Engineer: The target is an ester cyclase, with this sequence: MTEQQHQGQTRAEGQEEASRTARNKEVFRHFHDVVNSRDAAAIDKTIREYVAPDVVFHAPVPTELPGLEAFRAVWPVLLRAFPDIQVRIEDLIAEGDKVVARNTVTGTHLGEYRGLAPTGRSVTYDEIFVFRFEDGRIAEAWGVVDVLGQLRQLGALPV

The starting design is a 65-residue minibinder: MTTSEMLERAREEHNEAVRLAKNGEDASRALENIRRLRRQLIEAKDYERAQIASEYLDVFEQFFG

The two are predicted to dock like this:
């Protein structure tokens, strides 16, 4: 194999990688836009379309649910507590089969949340999620959510 | 018992667990009741309410565990 043929194969692999990361970011941005519609049915439809049925979800809150059902439960639970929830992407980074999103989340505490009756207070908190994509669908997810900061703002912490 | 009633009972058990722990008392029975109610919610396929019950357990663990 000549040096030019090897360089051509390496360039094609780089272009395929760039296309994959661009597609995965586009899927994530679509998901993000649907989440900010706060339409629970539209969110669930998007999950069914873009999340693998056998997704492995390393949920920020421990769960006994299968991965897909845990993934599906996230939004109804949050919308119950924060009907005006909004997620703002601060950074969106893709490499290989992974997308990393660093987000700021805002909402008004208008429903029960984690045992706390609605306070009417606004909350702003950070989260970071890592998504592994397979064939254009989310196959695995990890996340860290600043729940302590969230609960402090809601007045739920002792002292 | 409806799944709505199951979650309400789990919320009551959570409030009791928090009260006991704040008084330095054993909350284990209340926590086990929440876990039992969560299993019932999962068996009834009410996954939203089951996840809320899991959040009660997580809050307790973070503050008193």
């Amino acid at each position: 194999m000549t040096e030019q043929q090897h360089q051509g194969q390496t360039r094609a692999e780089g272009q395929e990688e760039a296309s994959r990361t661009a597609r995965n970011k586009e899927v994530f941005r679509h998901f993000h836009d649907v989440v900010n519609s706060r339409d629970a049915a539209a969110i669930d439809k998007t999950i069914r379309e873009y999340v693998a049925p056998d997704v492995v979800f390393h949920a920020p809150v421990p769960t006994e649910l299968p991965g897909l059902e845990a993934f599906r439960a996230v939004w109804p639970v949050l919308l119950r507590a924060f009907p005006d929830i909004q997620v703002r992407i601060e950074d969106l980074i893709a490499e290989g089969d992974k997308v990393v999103a660093r987000n700021t989340v805002t909402g008004t505490h208008l429903g029960e949340y984690r045992g706390l009756a609605p306070t009417g207070r606004s909350v702003t908190y950070d989260e970071i999620f890592v998504f592994r994509f397979e064939d254009g669908r989310i196959a695995e997810a990890w996340g860290v959510v600043d729940v302590l900061g969230q609960l402090r703002q809601l007045g739920a912490l002792p002292v | 018992m409806t799944t709505s009633e199951m979650l309400e009972r789990a919320r009551e058990e959570h409030n009791e667990a928090v009260r006991l722990a704040k008084n330095g008392e054993d909350a284990s029975r209340a926590l086990e009741n929440i876990r039992r109610l969560r299993r019932q919610l999962i068996e009834a396929k009410d996954y939203e309410r089951a996840q809320i019950a899991s959040e009660y357990l997580d809050v307790f663990e973070q503050f008193f565990g």

How does it sit on the target?

Analyst: Mostly through its third helix. Binder Y47, E48, Q51 and I52 lie against a target stretch running from T63 to R80. Binder E55, Y56, D58 and V59 gather around the target loop bearing R114, and F63 reaches target L151 and L157. From helix 2, R38 forms a salt bridge with target E64 and I42 meets target L65, while R11 of helix 1 touches target E112. All structures and binding outcomes here are computed predictions, not measurements.

Engineer: What does F to I at position 63 do?

Analyst: The mutant ranks better and becomes the working design. Near the end of helix 3, phenylalanine rests against target L151 and L157, whereas isoleucine only grazes A156, L157 and P158. Binder E55 also gains contact with target V61. The smaller hydrophobic side chain may let the helix settle more comfortably.

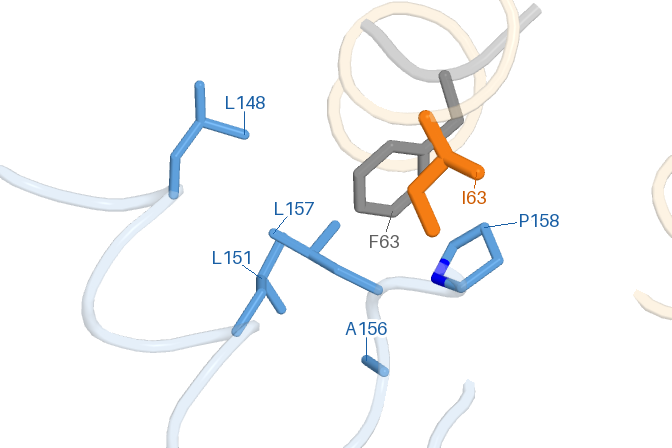
F to I at position 63 near target L151, A156 and L157, with the old side chain gray, the new one orange and target residues blue. Each close-up shows one of several predicted models, with close polar atoms joined by dashes; a bond that most other predictions lack is treated as absent in the text.

Engineer: And E to I at position 48?

Analyst: It is predicted to bind much more weakly, so E48 stays. The glutamate, early in helix 3, touches target P76, but the mutant cannot be placed reliably on the target. That contact alone doesn't explain so large a loss.

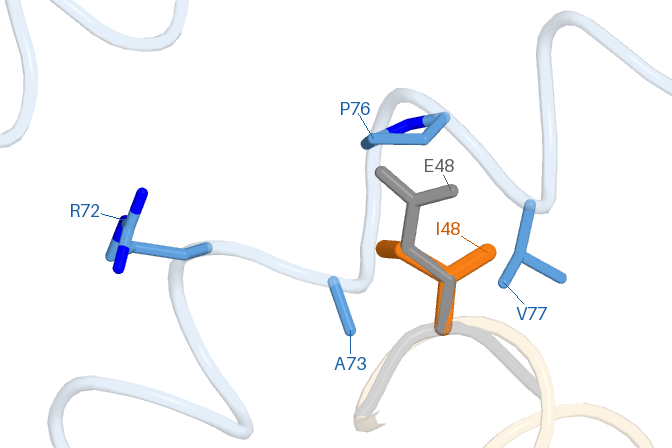
E to I at position 48, overlaid on the earlier pose near target A73 and P76.

Engineer: What about R to H at position 38?

Analyst: The modelled interface deteriorates sharply. Arginine lies along target E64 and pairs with its charge, while the histidine mutant has no dependable binding position. Histidine is shorter and mostly neutral, so it probably cannot replace that salt bridge.

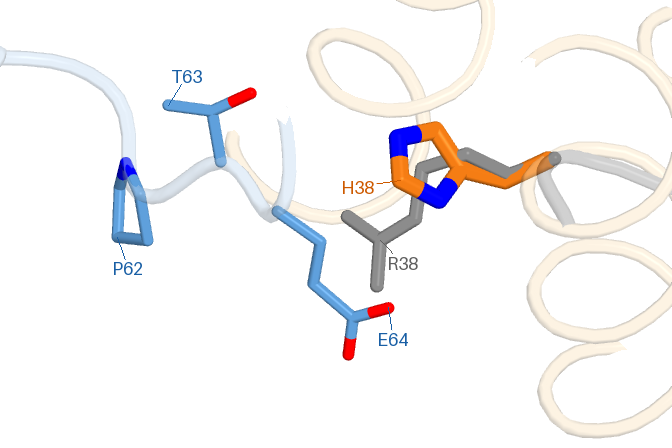
R to H at position 38, overlaid on the earlier pose near target P62, T63 and E64.

Engineer: How does Y to H at position 47 fare?

Analyst: It ranks far worse than the working design. Tyrosine, at the start of helix 3, covers target L65 and E69. With histidine in this sequence, the binder's placement becomes uncertain, leaving no trustworthy new contacts to explain the drop.

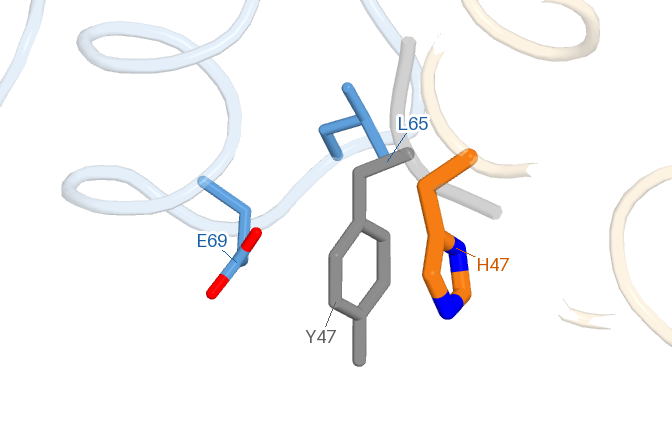
Y to H at position 47, beside target L65 and E69.

Engineer: And Y to E at position 47?

Analyst: That is predicted to destabilize the complex greatly, and Y47 is retained. No reliable arrangement emerges. Glutamate removes the ring lying against target L65 and would put a negative charge near target E69, either of which could be costly.

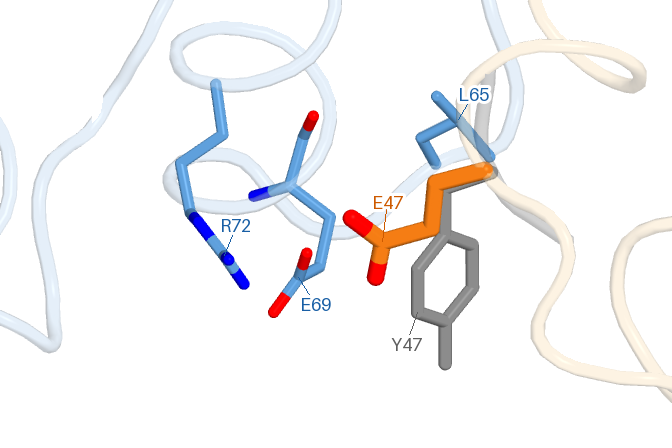
Y to E at position 47, overlaid on the earlier pose near target L65, E69 and R72.

Engineer: What happens with S to Q at position 54?

Analyst: Predicted binding is far weaker. Serine, midway along helix 3, just brushes target V61, P62 and T63, and the mutant has no clear docking position. A longer side chain may be hard to accommodate so close to that loop.

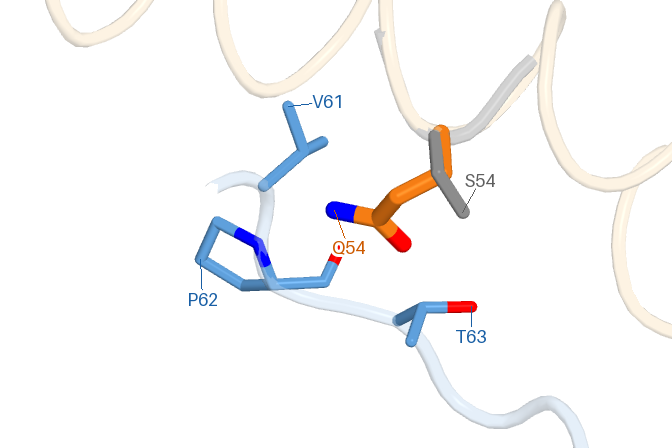
S to Q at position 54, overlaid on the earlier pose near target V61, P62 and T63.

Engineer: What about E to H at position 48?

Analyst: It ranks much worse. Where glutamate meets target P76, histidine leaves the whole arrangement in doubt. Since both isoleucine and histidine fare badly, the negative charge or glutamate's suitability for a helix may matter, though the contacts don't settle it.

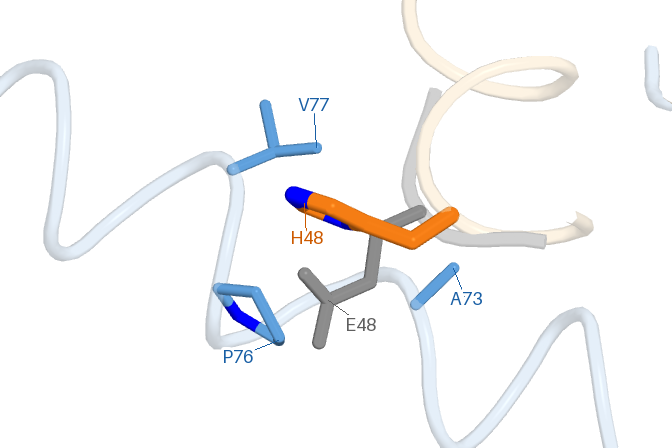
E to H at position 48, beside target A73, P76 and V77.

Engineer: How about Q to L at position 51?

Analyst: The modelled interface improves, and L51 joins I63 in the working design. Glutamine hydrogen-bonds to target T63 and touches A73 and V77. Leucine gives up the bond, keeps the other contacts and adds target P62 and V74, a nonpolar patch that plausibly prefers a hydrocarbon side chain. Elsewhere, binder Y47 reaches target P66, and binder E48 gains target A73 and a salt bridge to R80. Binder E55 and D58 withdraw from the target loop around V61.

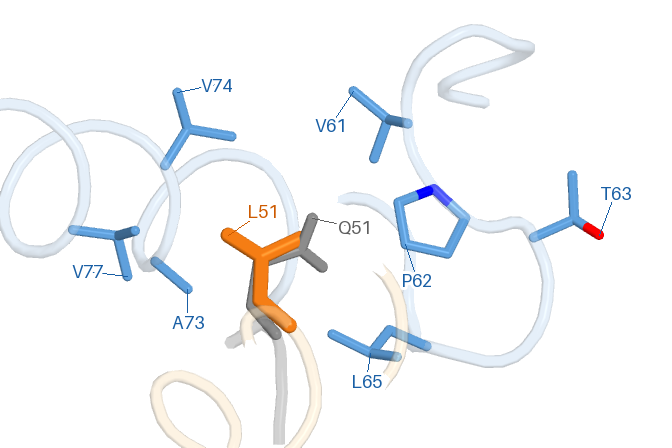
Q to L at position 51, among target P62, T63, A73, V74 and V77.

Engineer: What does D to F at position 58 give?

Analyst: It ranks about the same, so D58 stays. Aspartate forms a salt bridge with target R114, while phenylalanine lies against target V61, P62 and V147. Binder E55 takes over the pairing with R114, but binder L51 and S54 lose target P62. The gains and losses may simply cancel.

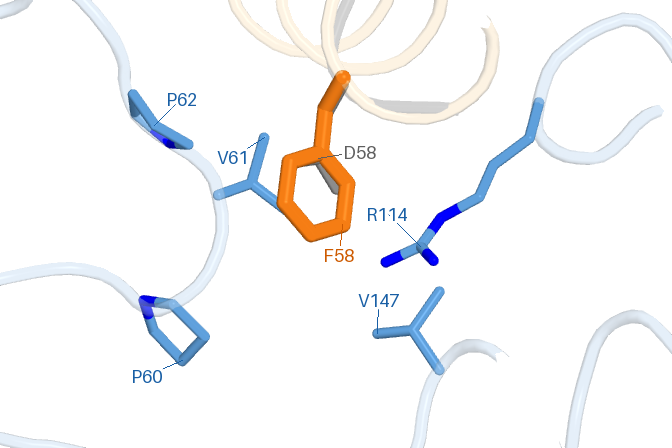
D to F at position 58, near target V61, P62, R114 and V147.

Engineer: And S to T at position 54 together with Y to P at position 56?

Analyst: The pair is predicted to bind far more weakly. Threonine touches target P62 just as serine does. Tyrosine hydrogen-bonds to target E112 and lies against R114 and G115, whereas proline holds no consistent contact. Binder contacts around target E64 and L65 also thin out. Proline tends to disrupt helices, making it the likelier cause, but neither change appears alone.

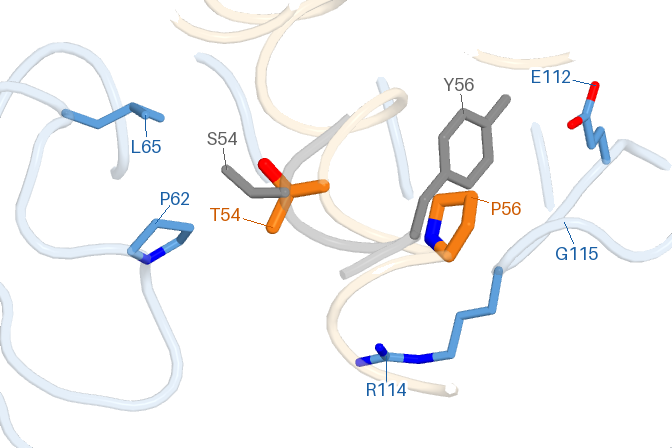
S to T at position 54 and Y to P at position 56, near target P62, E112, R114 and G115.

Engineer: What about Q to Y at position 62?

Analyst: Predicted binding is essentially unchanged, and Q62 remains. Glutamine, late in helix 3, skims target V147 and L148. Tyrosine sits more fully against both and adds L151, yet the extra hydrophobic contact brings no clear benefit.

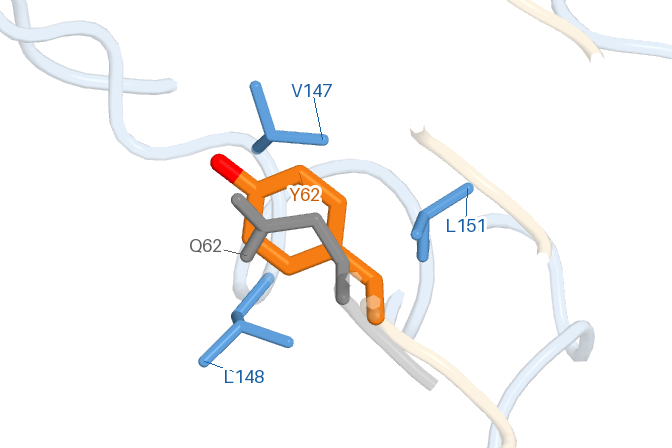
Q to Y at position 62, beside target V147, L148 and L151.

Engineer: How does Y to H at position 47 fare in the current working design?

Analyst: This time it ranks about level, and tyrosine is kept. Histidine loses tyrosine's contact with target P66 but retains L65 and E69, adding a hydrogen bond to the latter. The only sequence difference from the earlier histidine mutant is binder L51, which may anchor the helix well enough to tolerate the smaller ring.

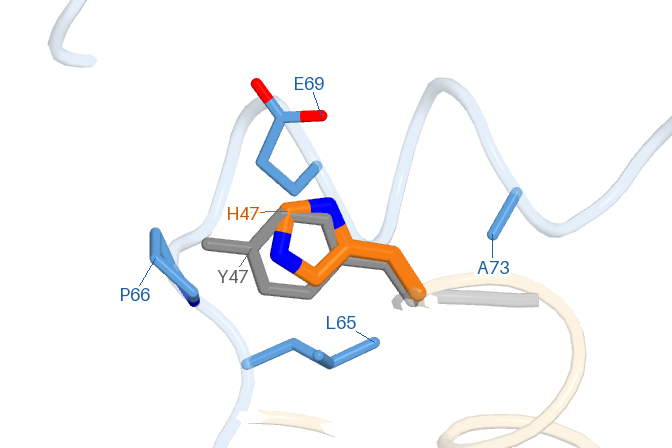
Y to H at position 47, near target L65, P66 and E69.

Engineer: And I to F at position 42?

Analyst: The modelled interface deteriorates, so I42 stays. Both side chains reach from helix 2 to target E64 and L65. With phenylalanine, binder L51 gains target L65, but binder A50 loses it and R38 no longer rests against target E64. The bulkier ring may displace its neighbours.

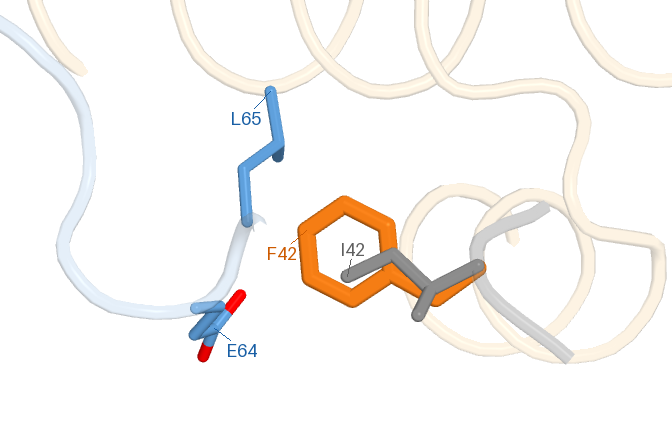
I to F at position 42, beside target E64 and L65.

Engineer: What does E to L at position 55 do?

Analyst: The mutant is predicted to bind more tightly and becomes the working design. Glutamate touches target R114, while leucine spans both R114 and V61, probably a better match for the valine and the arginine's hydrocarbon stem. Binder R38 and S54 gain hydrogen bonds to the target backbone at P62 and T63, respectively. The improvement comes despite binder E48 losing its salt bridge to target R80, and binder L51 and S54 leaving target P62.

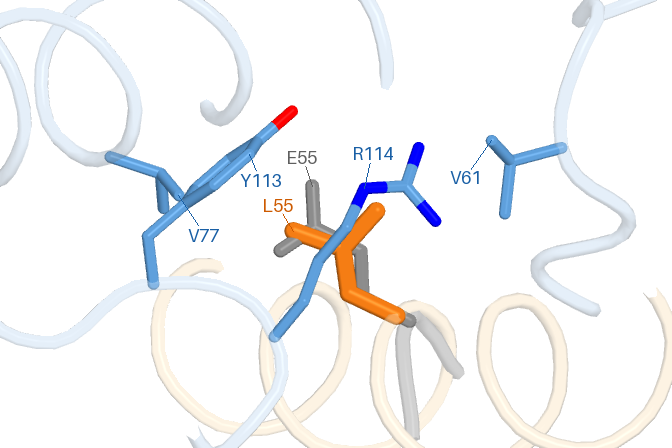
E to L at position 55, among target V61, V77, Y113 and R114.

Engineer: With that in place, what about S to Q at position 54?

Analyst: It again ranks far worse. Serine now hydrogen-bonds to the backbone of target T63, and glutamine trades that for contact with P62. Binder R38 also loses its hold on target P62 and T63. Both glutamine mutants suggest that this loop leaves little room for a long side chain.

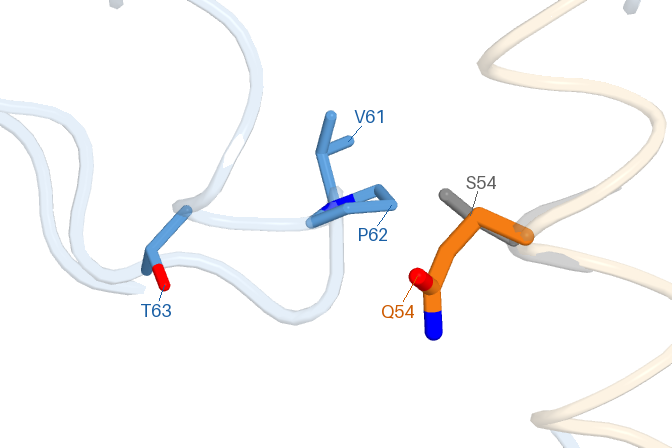
S to Q at position 54, beside target V61, P62 and T63.

Engineer: How about R to L at position 11 with V to A at position 59?

Analyst: Together they are predicted to stabilize the complex, and both are carried forward. By now R11 has no persistent target contact, whereas leucine reaches target G115. Alanine keeps valine's contact with target R114 but drops L151, and binder Y56 settles against target E112. The pair may fit that loop more closely, but neither change can be credited separately.

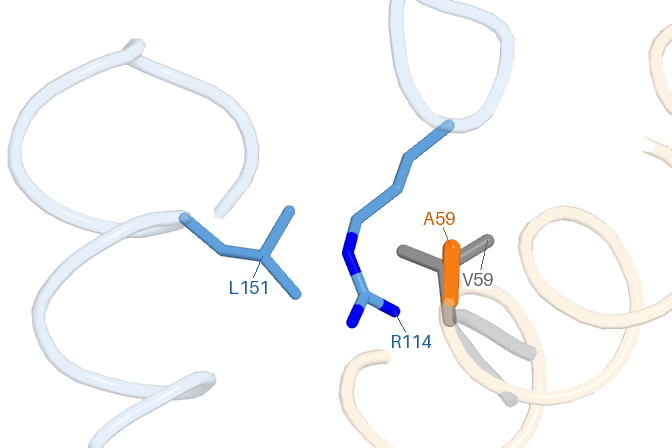
V to A at position 59, near target R114 and L151.

Engineer: And R to S at position 38 with E to Q at position 48?

Analyst: The modelled interface deteriorates greatly, and neither is kept. In the working design, R38 pairs with target E64, and E48 touches target A73 and P76. The mutant removes both charges and cannot be positioned with confidence. Each site is sensitive on its own, so either change or both could be responsible.

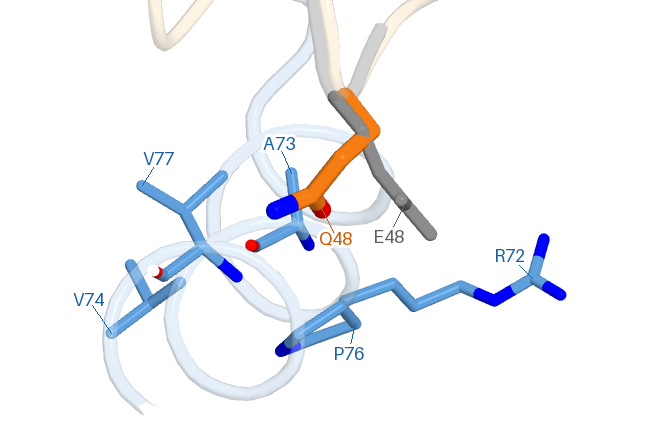
E to Q at position 48, overlaid on the earlier pose near target A73, P76 and V77.

Engineer: What happens with I to D at position 63?

Analyst: Much weaker binding is predicted, so I63 stays. Isoleucine now rests on target L157, while the aspartate mutant finds no convincing placement. Phenylalanine and isoleucine both offer a nonpolar surface, and a charge is probably costly beside the target's leucines.

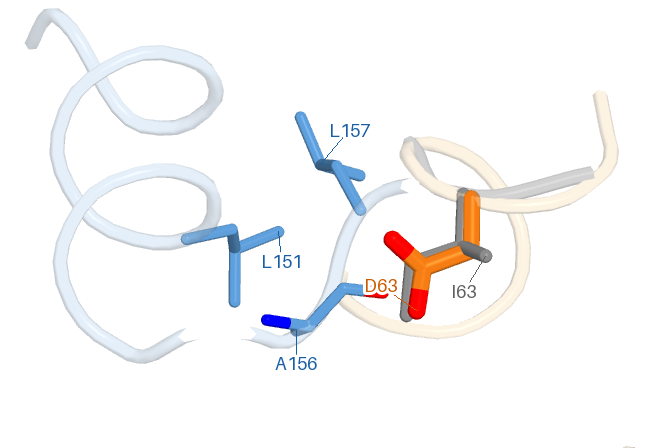
I to D at position 63, overlaid on the earlier pose near target L151, A156 and L157.

Engineer: Which design ranks best overall?

Analyst: The one carrying L11, L51, L55, A59 and I63. It ranks far better than the start, and its interface is predicted with confidence. Its sequence is: MTTSEMLERALEEHNEAVRLAKNGEDASRALENIRRLRRQLIEAKDYERALIASLYLDAFEQIFG

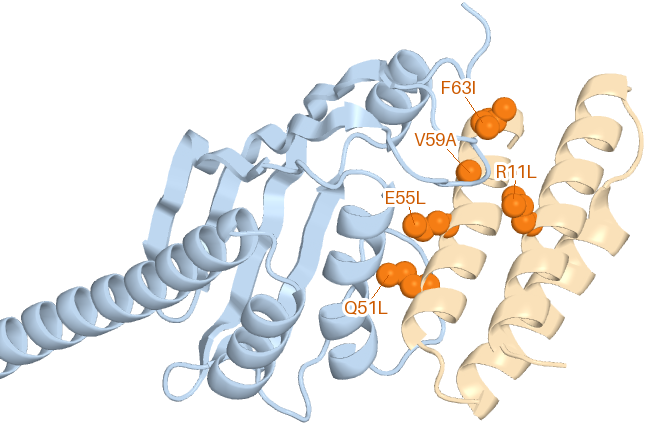
The final complex, with the target pale blue, the binder pale orange and side chains that differ from the start as orange spheres.

Engineer: So what does this target want from a binder?

Analyst: The predictions favor aliphatic side chains along helix 3: leucine at 51 against target A73, V74 and V77, leucine at 55 between target V61 and R114, and isoleucine at 63 beside target L157. Leucine at 11 and alanine at 59 are favored as a pair.

Around them, the predictions favor keeping arginine at 38 for target E64, glutamate at 48 near target P76, a small serine at 54 beside target T63, and tyrosine at 56 for target E112. Position 47 suits a ring, with tyrosine more dependable than histidine. Aromatic side chains at 58 or 62 add contact without a predicted gain.

The changes to avoid are extra bulk at 42, glutamine at 54, negative charge at 47 or 63, replacing the charged residues at 38 or 48 with neutral ones, and probably proline within helix 3.